Scientist: The target is a dinitrogenase iron-molybdenum cofactor biosynthesis protein from Methanomicrobiales.

Target sequence: MIVCITARTKDTDAPAEQRFARAPYFVFVDTETGKSESVENPLIDAAGGVGPRAVQMLSEHGATVLITGQVGGNAARALEAGGIKVYAYRGSGSVADALAAYTAGNLQPIPLA

Starting antibody Fv, numbered sequentially along each chain: VH: QVQLQESGPGLVKPSETLSLTCTVSGFPIKTNLIHWVRQAPGKGLEWLGVIILKNKRSYNTPFTSRLTISVDTSKNQFSLKLSSVTAADTAVYYCARLYDMVFDHWGQGTLVTVSS VL: EIVLTQSPDFQSVTPKEKVTITCRASQSISDELHWYQQKPDQSPKLLIKHASELVSGIPSRFSGSGSGTDFTLTINSLEAEDAATYYCQQKWKFRFTFGQGTKLEIK

The predicted pose of the binder on its target:
Amino acid sequence: MIVCITARTKDTDAPAEQRFARAPYFVFVDTETGKSESVENPLIDAAGGVGPRAVQMLSEHGATVLITGQVGGNAARALEAGGIKVYAYRGSGSVADALAAYTAGNLQPIPLA
Amino acid sequence: QVQLQESGPGLVKPSETLSLTCTVSGFPIKTNLIHWVRQAPGKGLEWLGVIILKNKRSYNTPFTSRLTISVDTSKNQFSLKLSSVTAADTAVYYCARLYDMVFDHWGQGTLVTVSS
Amino acid sequence: EIVLTQSPDFQSVTPKEKVTITCRASQSISDELHWYQQKPDQSPKLLIKHASELVSGIPSRFSGSGSGTDFTLTINSLEAEDAATYYCQQKWKFRFTFGQGTKLEIK
């Protein structure tokens, strides 16, 4: 499956980012292969409507899981409609640390309804 | 293809350390962590714990003082050590892959008997 | 800590009949409840994930339902090979926990 992690910079060593729709980078990890892709967020300076647009980006990259610190109400509705499960990472670690916590089952789900 | 295989001694004396290995293949261990689960004869399933890379650990509360889980990424091997065992630790020990928050693949299990 | 309580503990069943097994969580876990089948001397086998998603390769006679605290596993037309012990499992909060098990035996 494809897991998306919000990040401050493009590497898996990058600090995790708590914001979803305005995160500087989205890191997509294919857990079946271990391969990753970092995508610079084009929405970081957008005027509005960023939540659903960010969710569209996740869906287009095949993500079914999002790891982030929090989501806004419009993003939450879009994530639920898109079948994307969300897990909270609010620690001070890297993208790799957040992913490892997810794969260990240590992250709390963020309820979307 | 996903494979998990437990191995280790079937008999351990009381007060000694139980030591098991899980060898895995068919998936990257950095993105698919292995959990240990046990089942006493005629009883239910009991989660033991997991190692997160870089020596972070998550252990079930009753085992925090006796359990050590480790990983050798070069060998695709996970190890479990349970110290100071008693007859209550007699069980079938499983390693299992957590995927999408469910245990989708399990090893065959290995019975460990704690007896004098 | 989230306790999962299954009902019944044991049931003697007849082939081709409908069987239901319940799992109750001590607090709400949304849809994060999963079902496993374990036959004698075998490892557990995943049947249903996220309350209602049938795993690929599992017969369509198995189904799951529920959310929140009350969940049900249903076998719509029991086969003889369905004699096994069934476990529910969660990891919504805290540690992983399993229900105590429900054993089905053929009459």

Colleague: All structures and outcomes here come from comparing computer predictions, not from measurements.

Scientist: What does heavy-chain L33->A do?

Colleague: It scores far above the start and becomes the running best. This CDR-H1 position still touches target T103 and A104, while heavy-chain R97 gains a salt bridge to target E32. The smaller side chain probably lets the target helix settle more comfortably.

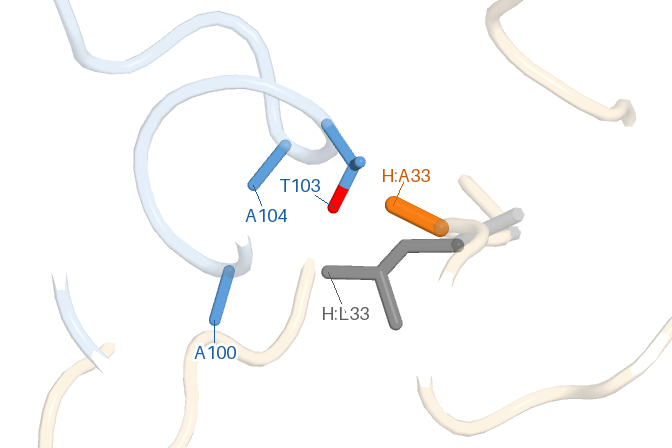
Heavy-chain L33->A beside target A100, T103 and A104, with the old side chain gray, the new orange and the target blue. These views use one predicted model apiece and draw its polar contacts as dashes; a bond that most other predictions lack is treated as absent in the text.

Scientist: And heavy-chain T31->L / light-chain W92->Y?

Colleague: That is expected to hurt, so it is dropped. Leucine reaches target V29 and G34 but cannot make threonine's hydrogen bond to the target T31 backbone. The tyrosine, in CDR-L3, picks up target P109, while the heavy-chain R97 salt bridge disappears.

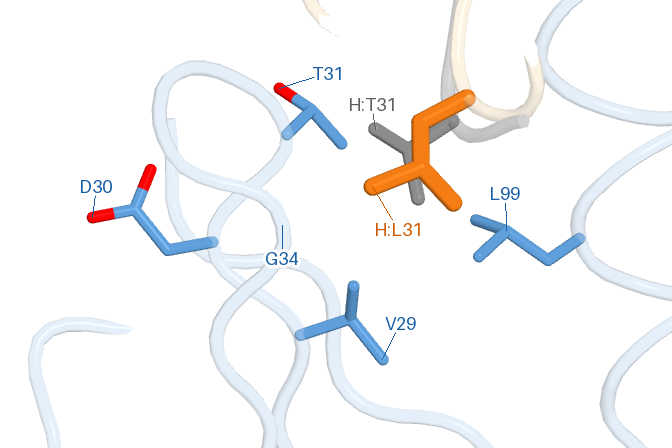
Heavy-chain T31->L near target V29, T31 and G34.

Scientist: What about light-chain W92->Y / K93->E?

Colleague: The pair is predicted to be helpful and is carried forward. Neither aromatic side chain holds a steady contact, and glutamate only grazes target Q108, where lysine rested. Light-chain F94 gains target L107, but the contacts don't clearly explain the improvement.

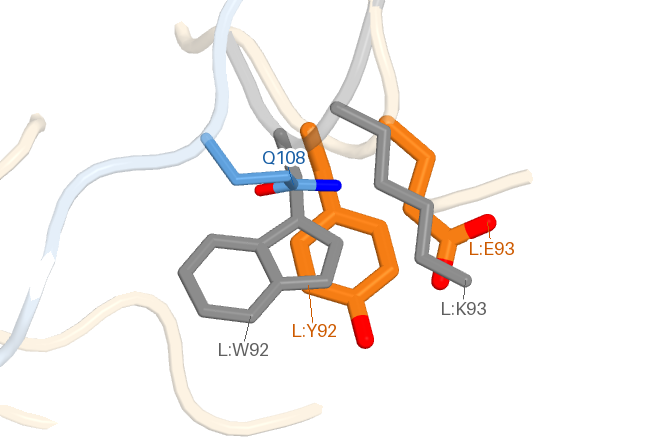
Light-chain W92->Y / K93->E with target Q108.

Scientist: How does heavy-chain K30->R / L53->T / K56->N with light-chain F94->L fare?

Colleague: It scores about level, so the running best stays. Arginine adds a hydrogen bond to the target G34 backbone, while the CDR-H2 substitutions loosen contact with target D97, A100 and N106. Leucine covers target N106 through Q108 as phenylalanine did, suggesting the ring is dispensable.

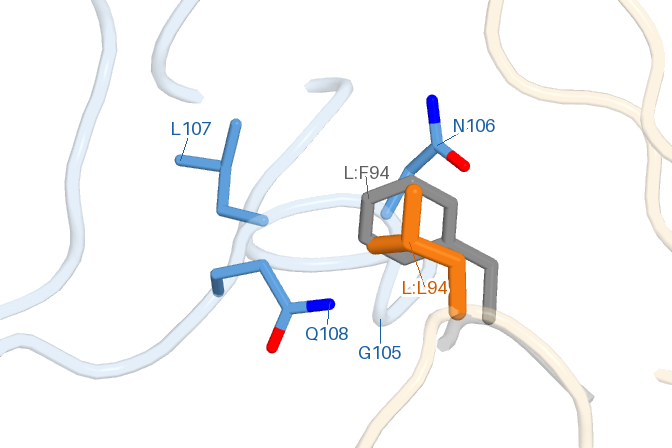
Light-chain F94->L along target G105 through Q108.

Scientist: Take heavy-chain T31->S / R97->E / Y99->V with light-chain F94->H.

Colleague: This variant scores far below the running best, and the pose shifts. CDR-H3 loses its hold on target M1 and E32, and an acid replacing arginine may repel that glutamate. Serine gives up the bond to target T31, and histidine leaves target N106 through Q108. No single loss can be blamed.

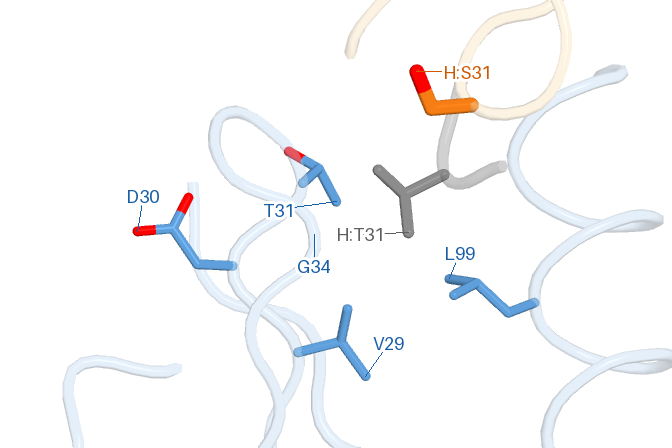
Heavy-chain T31->S near target T31, G34 and L99.

Scientist: And heavy-chain A33->Y / L53->S / D100->Q with light-chain F96->W?

Colleague: That is predicted to be very harmful. The antibody cannot be placed reliably, so its new contacts are unknown. Previously the aspartate paired with target K85, and the alanine and phenylalanine lay by target A104, where larger rings may not fit.

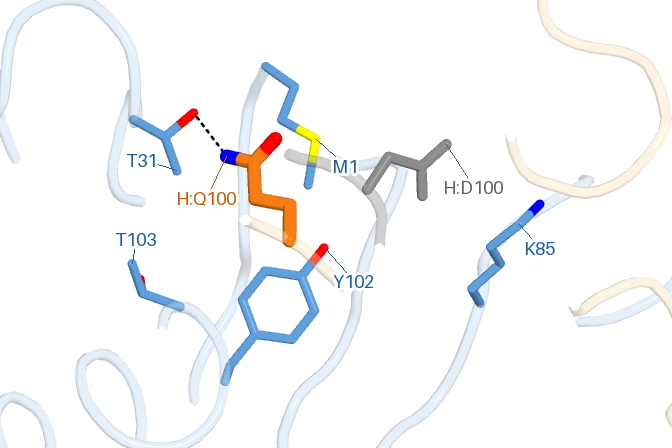
Heavy-chain D100->Q with target M1, K85 and Y102.

Scientist: What happens with heavy-chain A33->Y / I52->S?

Colleague: It is predicted to bind much more weakly. Tyrosine spreads over target A100, T103 and A104, while serine abandons isoleucine's contacts with target A101, A104 and N106. Crowding the helix and removing its hydrophobic cover could both contribute.

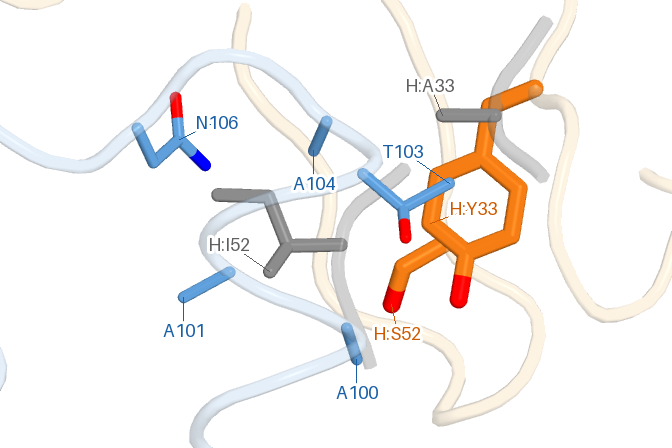
Heavy-chain A33->Y / I52->S around target A100, A104 and N106.

Scientist: How about heavy-chain T31->L / N55->D?

Colleague: The pair is expected to hurt badly. Leucine trades the backbone bond at target T31 for contact with target G34 and L99. Heavy-chain position 55 has no stable partner before or after, so the contacts leave the size of the drop unexplained.

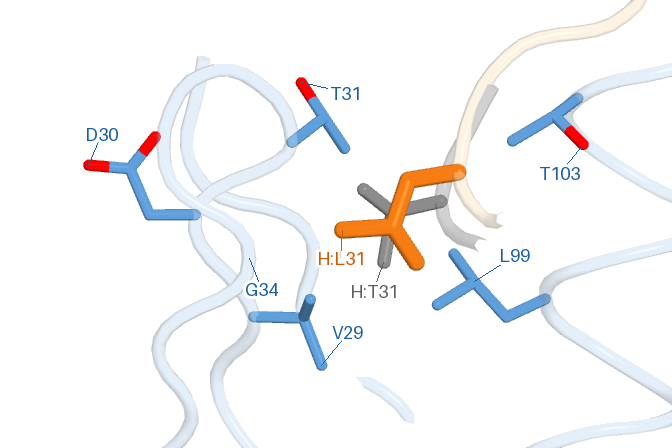
Heavy-chain T31->L beside target T31, G34 and L99.

Scientist: And heavy-chain T31->V / L53->S with light-chain K91->S / F94->L?

Colleague: This variant is predicted to bind more tightly and becomes the running best. Valine lies against target T31 and G34 without threonine's hydrogen bond, so that bond seems optional. Leucine sits on target G105 and N106. Both serines give up their predecessors' contacts, but new hydrogen bonds join heavy-chain Y99 to target T31 and light-chain E32 to target Y87. Trimming side chains may let the neighbours settle, though no substitution earns individual credit.

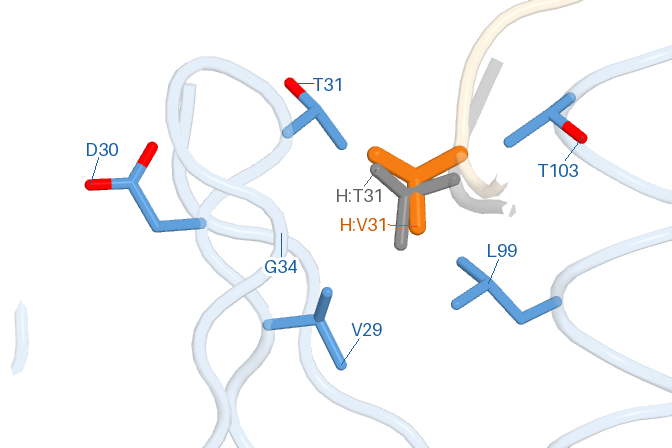
Heavy-chain T31->V beside target T31, G34 and L99.

Scientist: What about heavy-chain V31->L / A33->S with light-chain E93->S / L94->F?

Colleague: It scores below the running best. Heavy-chain L31 keeps valine's partners, and heavy-chain S33 adds a bond to the target T103 backbone. However, the light chain loses its hydrogen bond to target Q108, phenylalanine misses target G105, and heavy-chain P28 and N32 release target T31 through T33. Those losses apparently outweigh the gain.

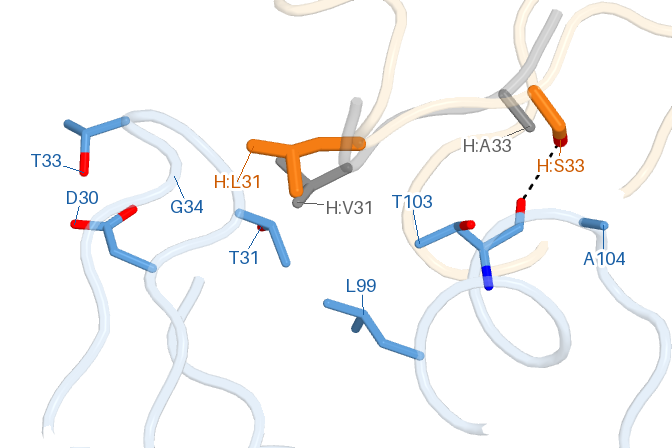
Heavy-chain V31->L / A33->S with target T31, G34, T103 and A104.

Scientist: What do heavy-chain H35->W / L98->I do?

Colleague: They are predicted to be very harmful. Histidine hydrogen-bonded to the target A104 backbone, with leucine against the same residue. Tryptophan merely brushes it, and isoleucine only skims target T103. This spot seems to demand a precise shape.

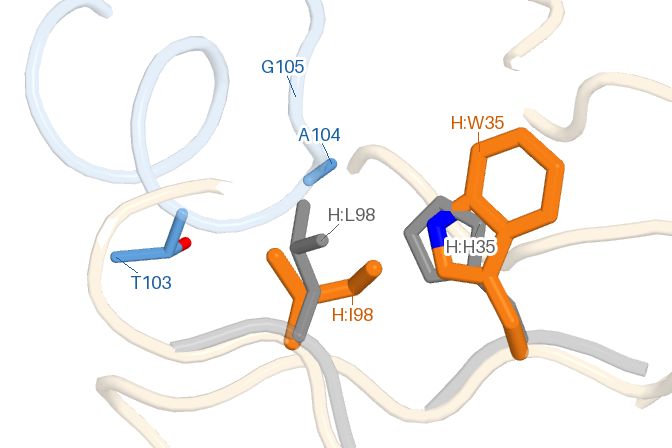
Heavy-chain H35->W / L98->I by target T103, A104 and G105.

Scientist: Take heavy-chain P28->E / N32->D with light-chain S30->P / E53->D.

Colleague: That scores far below the running best, with an altered pose. None of the new residues holds the target steadily. CDR-H1 loses contacts along target T31 through T33, perhaps because its added acids repel target E32. In CDR-L2, the shorter aspartate lacks glutamate's salt bridge to target K85.

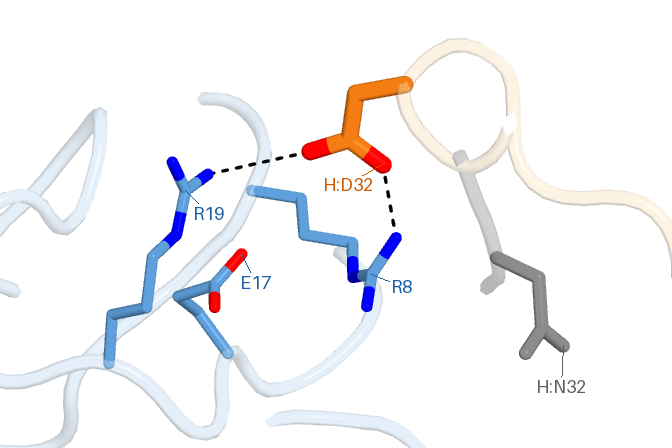
Heavy-chain N32->D near target R8, E17 and R19, with the old binder laid onto the new pose.

Scientist: And heavy-chain H35->L / light-chain L94->S?

Colleague: Much weaker binding is predicted. The new leucine cannot supply histidine's hydrogen bond to target A104. Serine bonds to target N106, but gives up the nonpolar cover over target G105 and N106. Either change could be responsible.

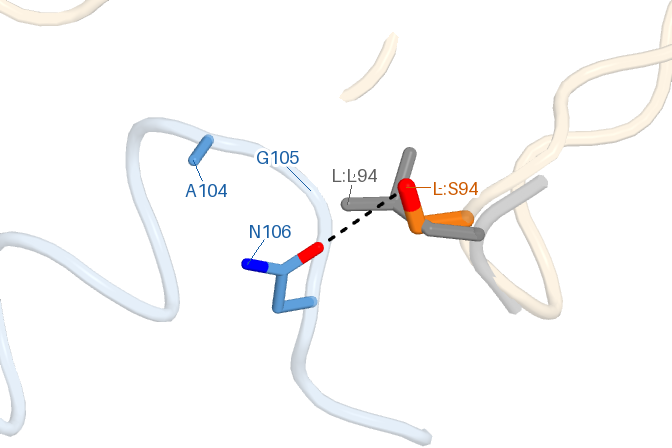
Light-chain L94->S beside target A104, G105 and N106.

Scientist: How does heavy-chain A33->L / D100->Y fare?

Colleague: It is expected to hurt a great deal. Tyrosine extends from target M1 to V65 and K85, while light-chain E53 loses its salt bridge to that lysine. Leucine adds target T103, yet reverses a substitution that helped greatly on its own, making it a likely contributor. More contact need not mean better fit.

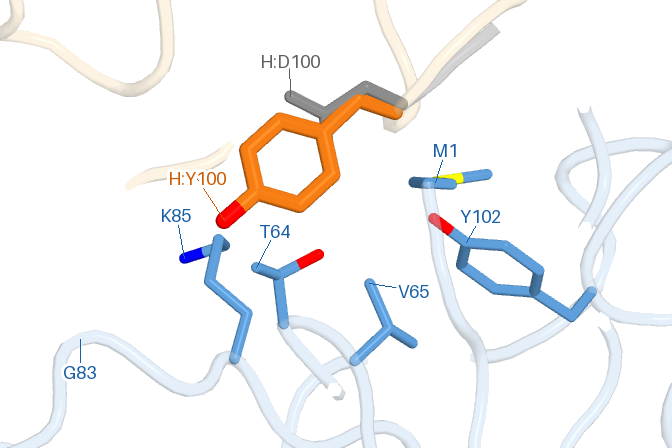
Heavy-chain D100->Y among target M1, V65 and K85.

Scientist: What about heavy-chain K56->N / D100->V with light-chain H50->Q / F96->N?

Colleague: It scores far below the running best and yields no trustworthy arrangement. The original residues met target N106, M1, K85 and G105 respectively, the first only lightly. Losing an acid near the target lysine or a ring over the glycine might matter, but that is conjecture.

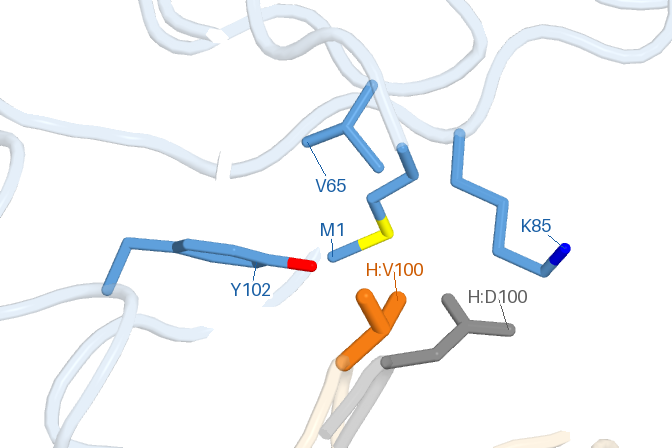
Heavy-chain D100->V near target M1, V65 and K85, with the variant laid onto the earlier pose.

Scientist: And heavy-chain P28->L / V31->L / A33->S / N55->G?

Colleague: The set is predicted to be harmless but no better, so it isn't kept. Heavy-chain L28 retains target T33 but not E32, heavy-chain L31 swaps target G34 for L99, and the glycine stays out of contact. Serine again bonds to the target T103 backbone, possibly offsetting the bond that heavy-chain N32 loses.

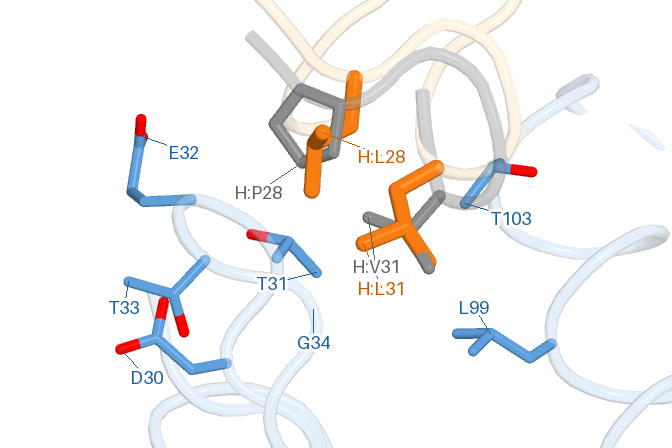
Heavy-chain P28->L / V31->L with target T31 through G34 and L99.

Scientist: What does heavy-chain H35->V do?

Colleague: It is predicted to be very harmful by itself, leaving no reliable pose. Valine cannot replace histidine's hydrogen bond to the target A104 backbone. The tryptophan and leucine variants also lose that bond and fall steeply, which suggests it is an anchor.

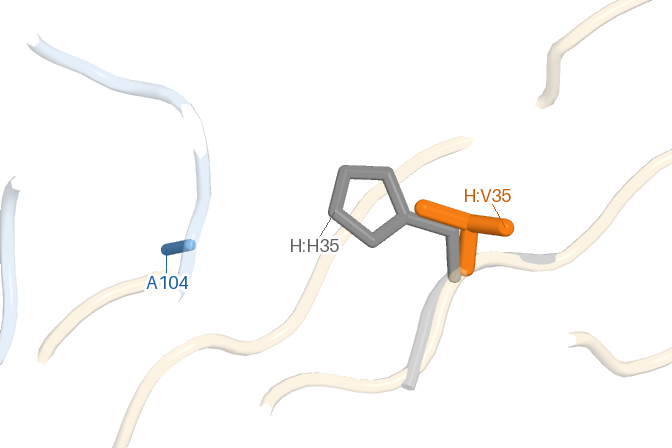
Heavy-chain H35->V beside target A104, with the variant laid onto the earlier pose.

Scientist: Which design is best overall?

Colleague: The one carrying heavy-chain T31->V / L33->A / L53->S and light-chain K91->S / W92->Y / K93->E / F94->L. It scores far above the start, with a confidently predicted interface.

Its sequence: VH: QVQLQESGPGLVKPSETLSLTCTVSGFPIKVNAIHWVRQAPGKGLEWLGVIISKNKRSYNTPFTSRLTISVDTSKNQFSLKLSSVTAADTAVYYCARLYDMVFDHWGQGTLVTVSS VL: EIVLTQSPDFQSVTPKEKVTITCRASQSISDELHWYQQKPDQSPKLLIKHASELVSGIPSRFSGSGSGTDFTLTINSLEAEDAATYYCQQSYELRFTFGQGTKLEIK

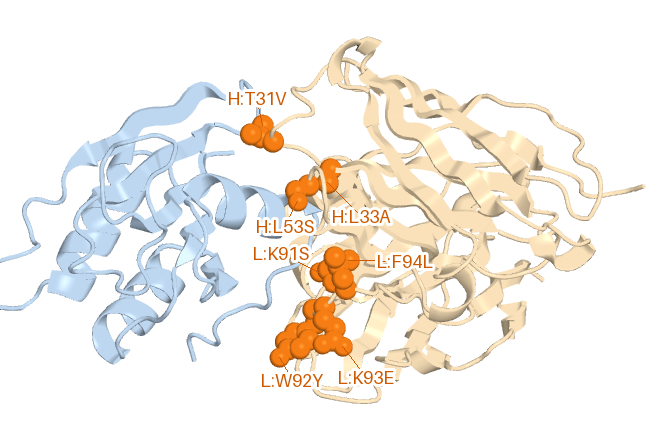
The final complex, with the target pale blue, the binder pale orange and side chains differing from the start as orange spheres.

Scientist: So what does this target want from a binder?

Colleague: The predictions favor a close fit around target A104 and G105, where a helix ends. The clearest evidence, from single substitutions, supports a small residue such as alanine at heavy-chain 33 and histidine at heavy-chain 35. Hydrophobic heavy-chain I52, L98 and M101 and light-chain L94 and F96 surround that patch.

Other preferences are inferred from combined substitutions. At target M1 and the T31 to G34 loop, the predictions favor compact valine at heavy-chain 31, hydrogen bonding from heavy-chain N32 and Y99, and keeping heavy-chain R97 and D100. On the light chain, they favor glutamates at 53 and 93, facing target K85 and Q108.

They disfavor bulk at heavy-chain 33, replacing heavy-chain H35, and adding acids near target E32.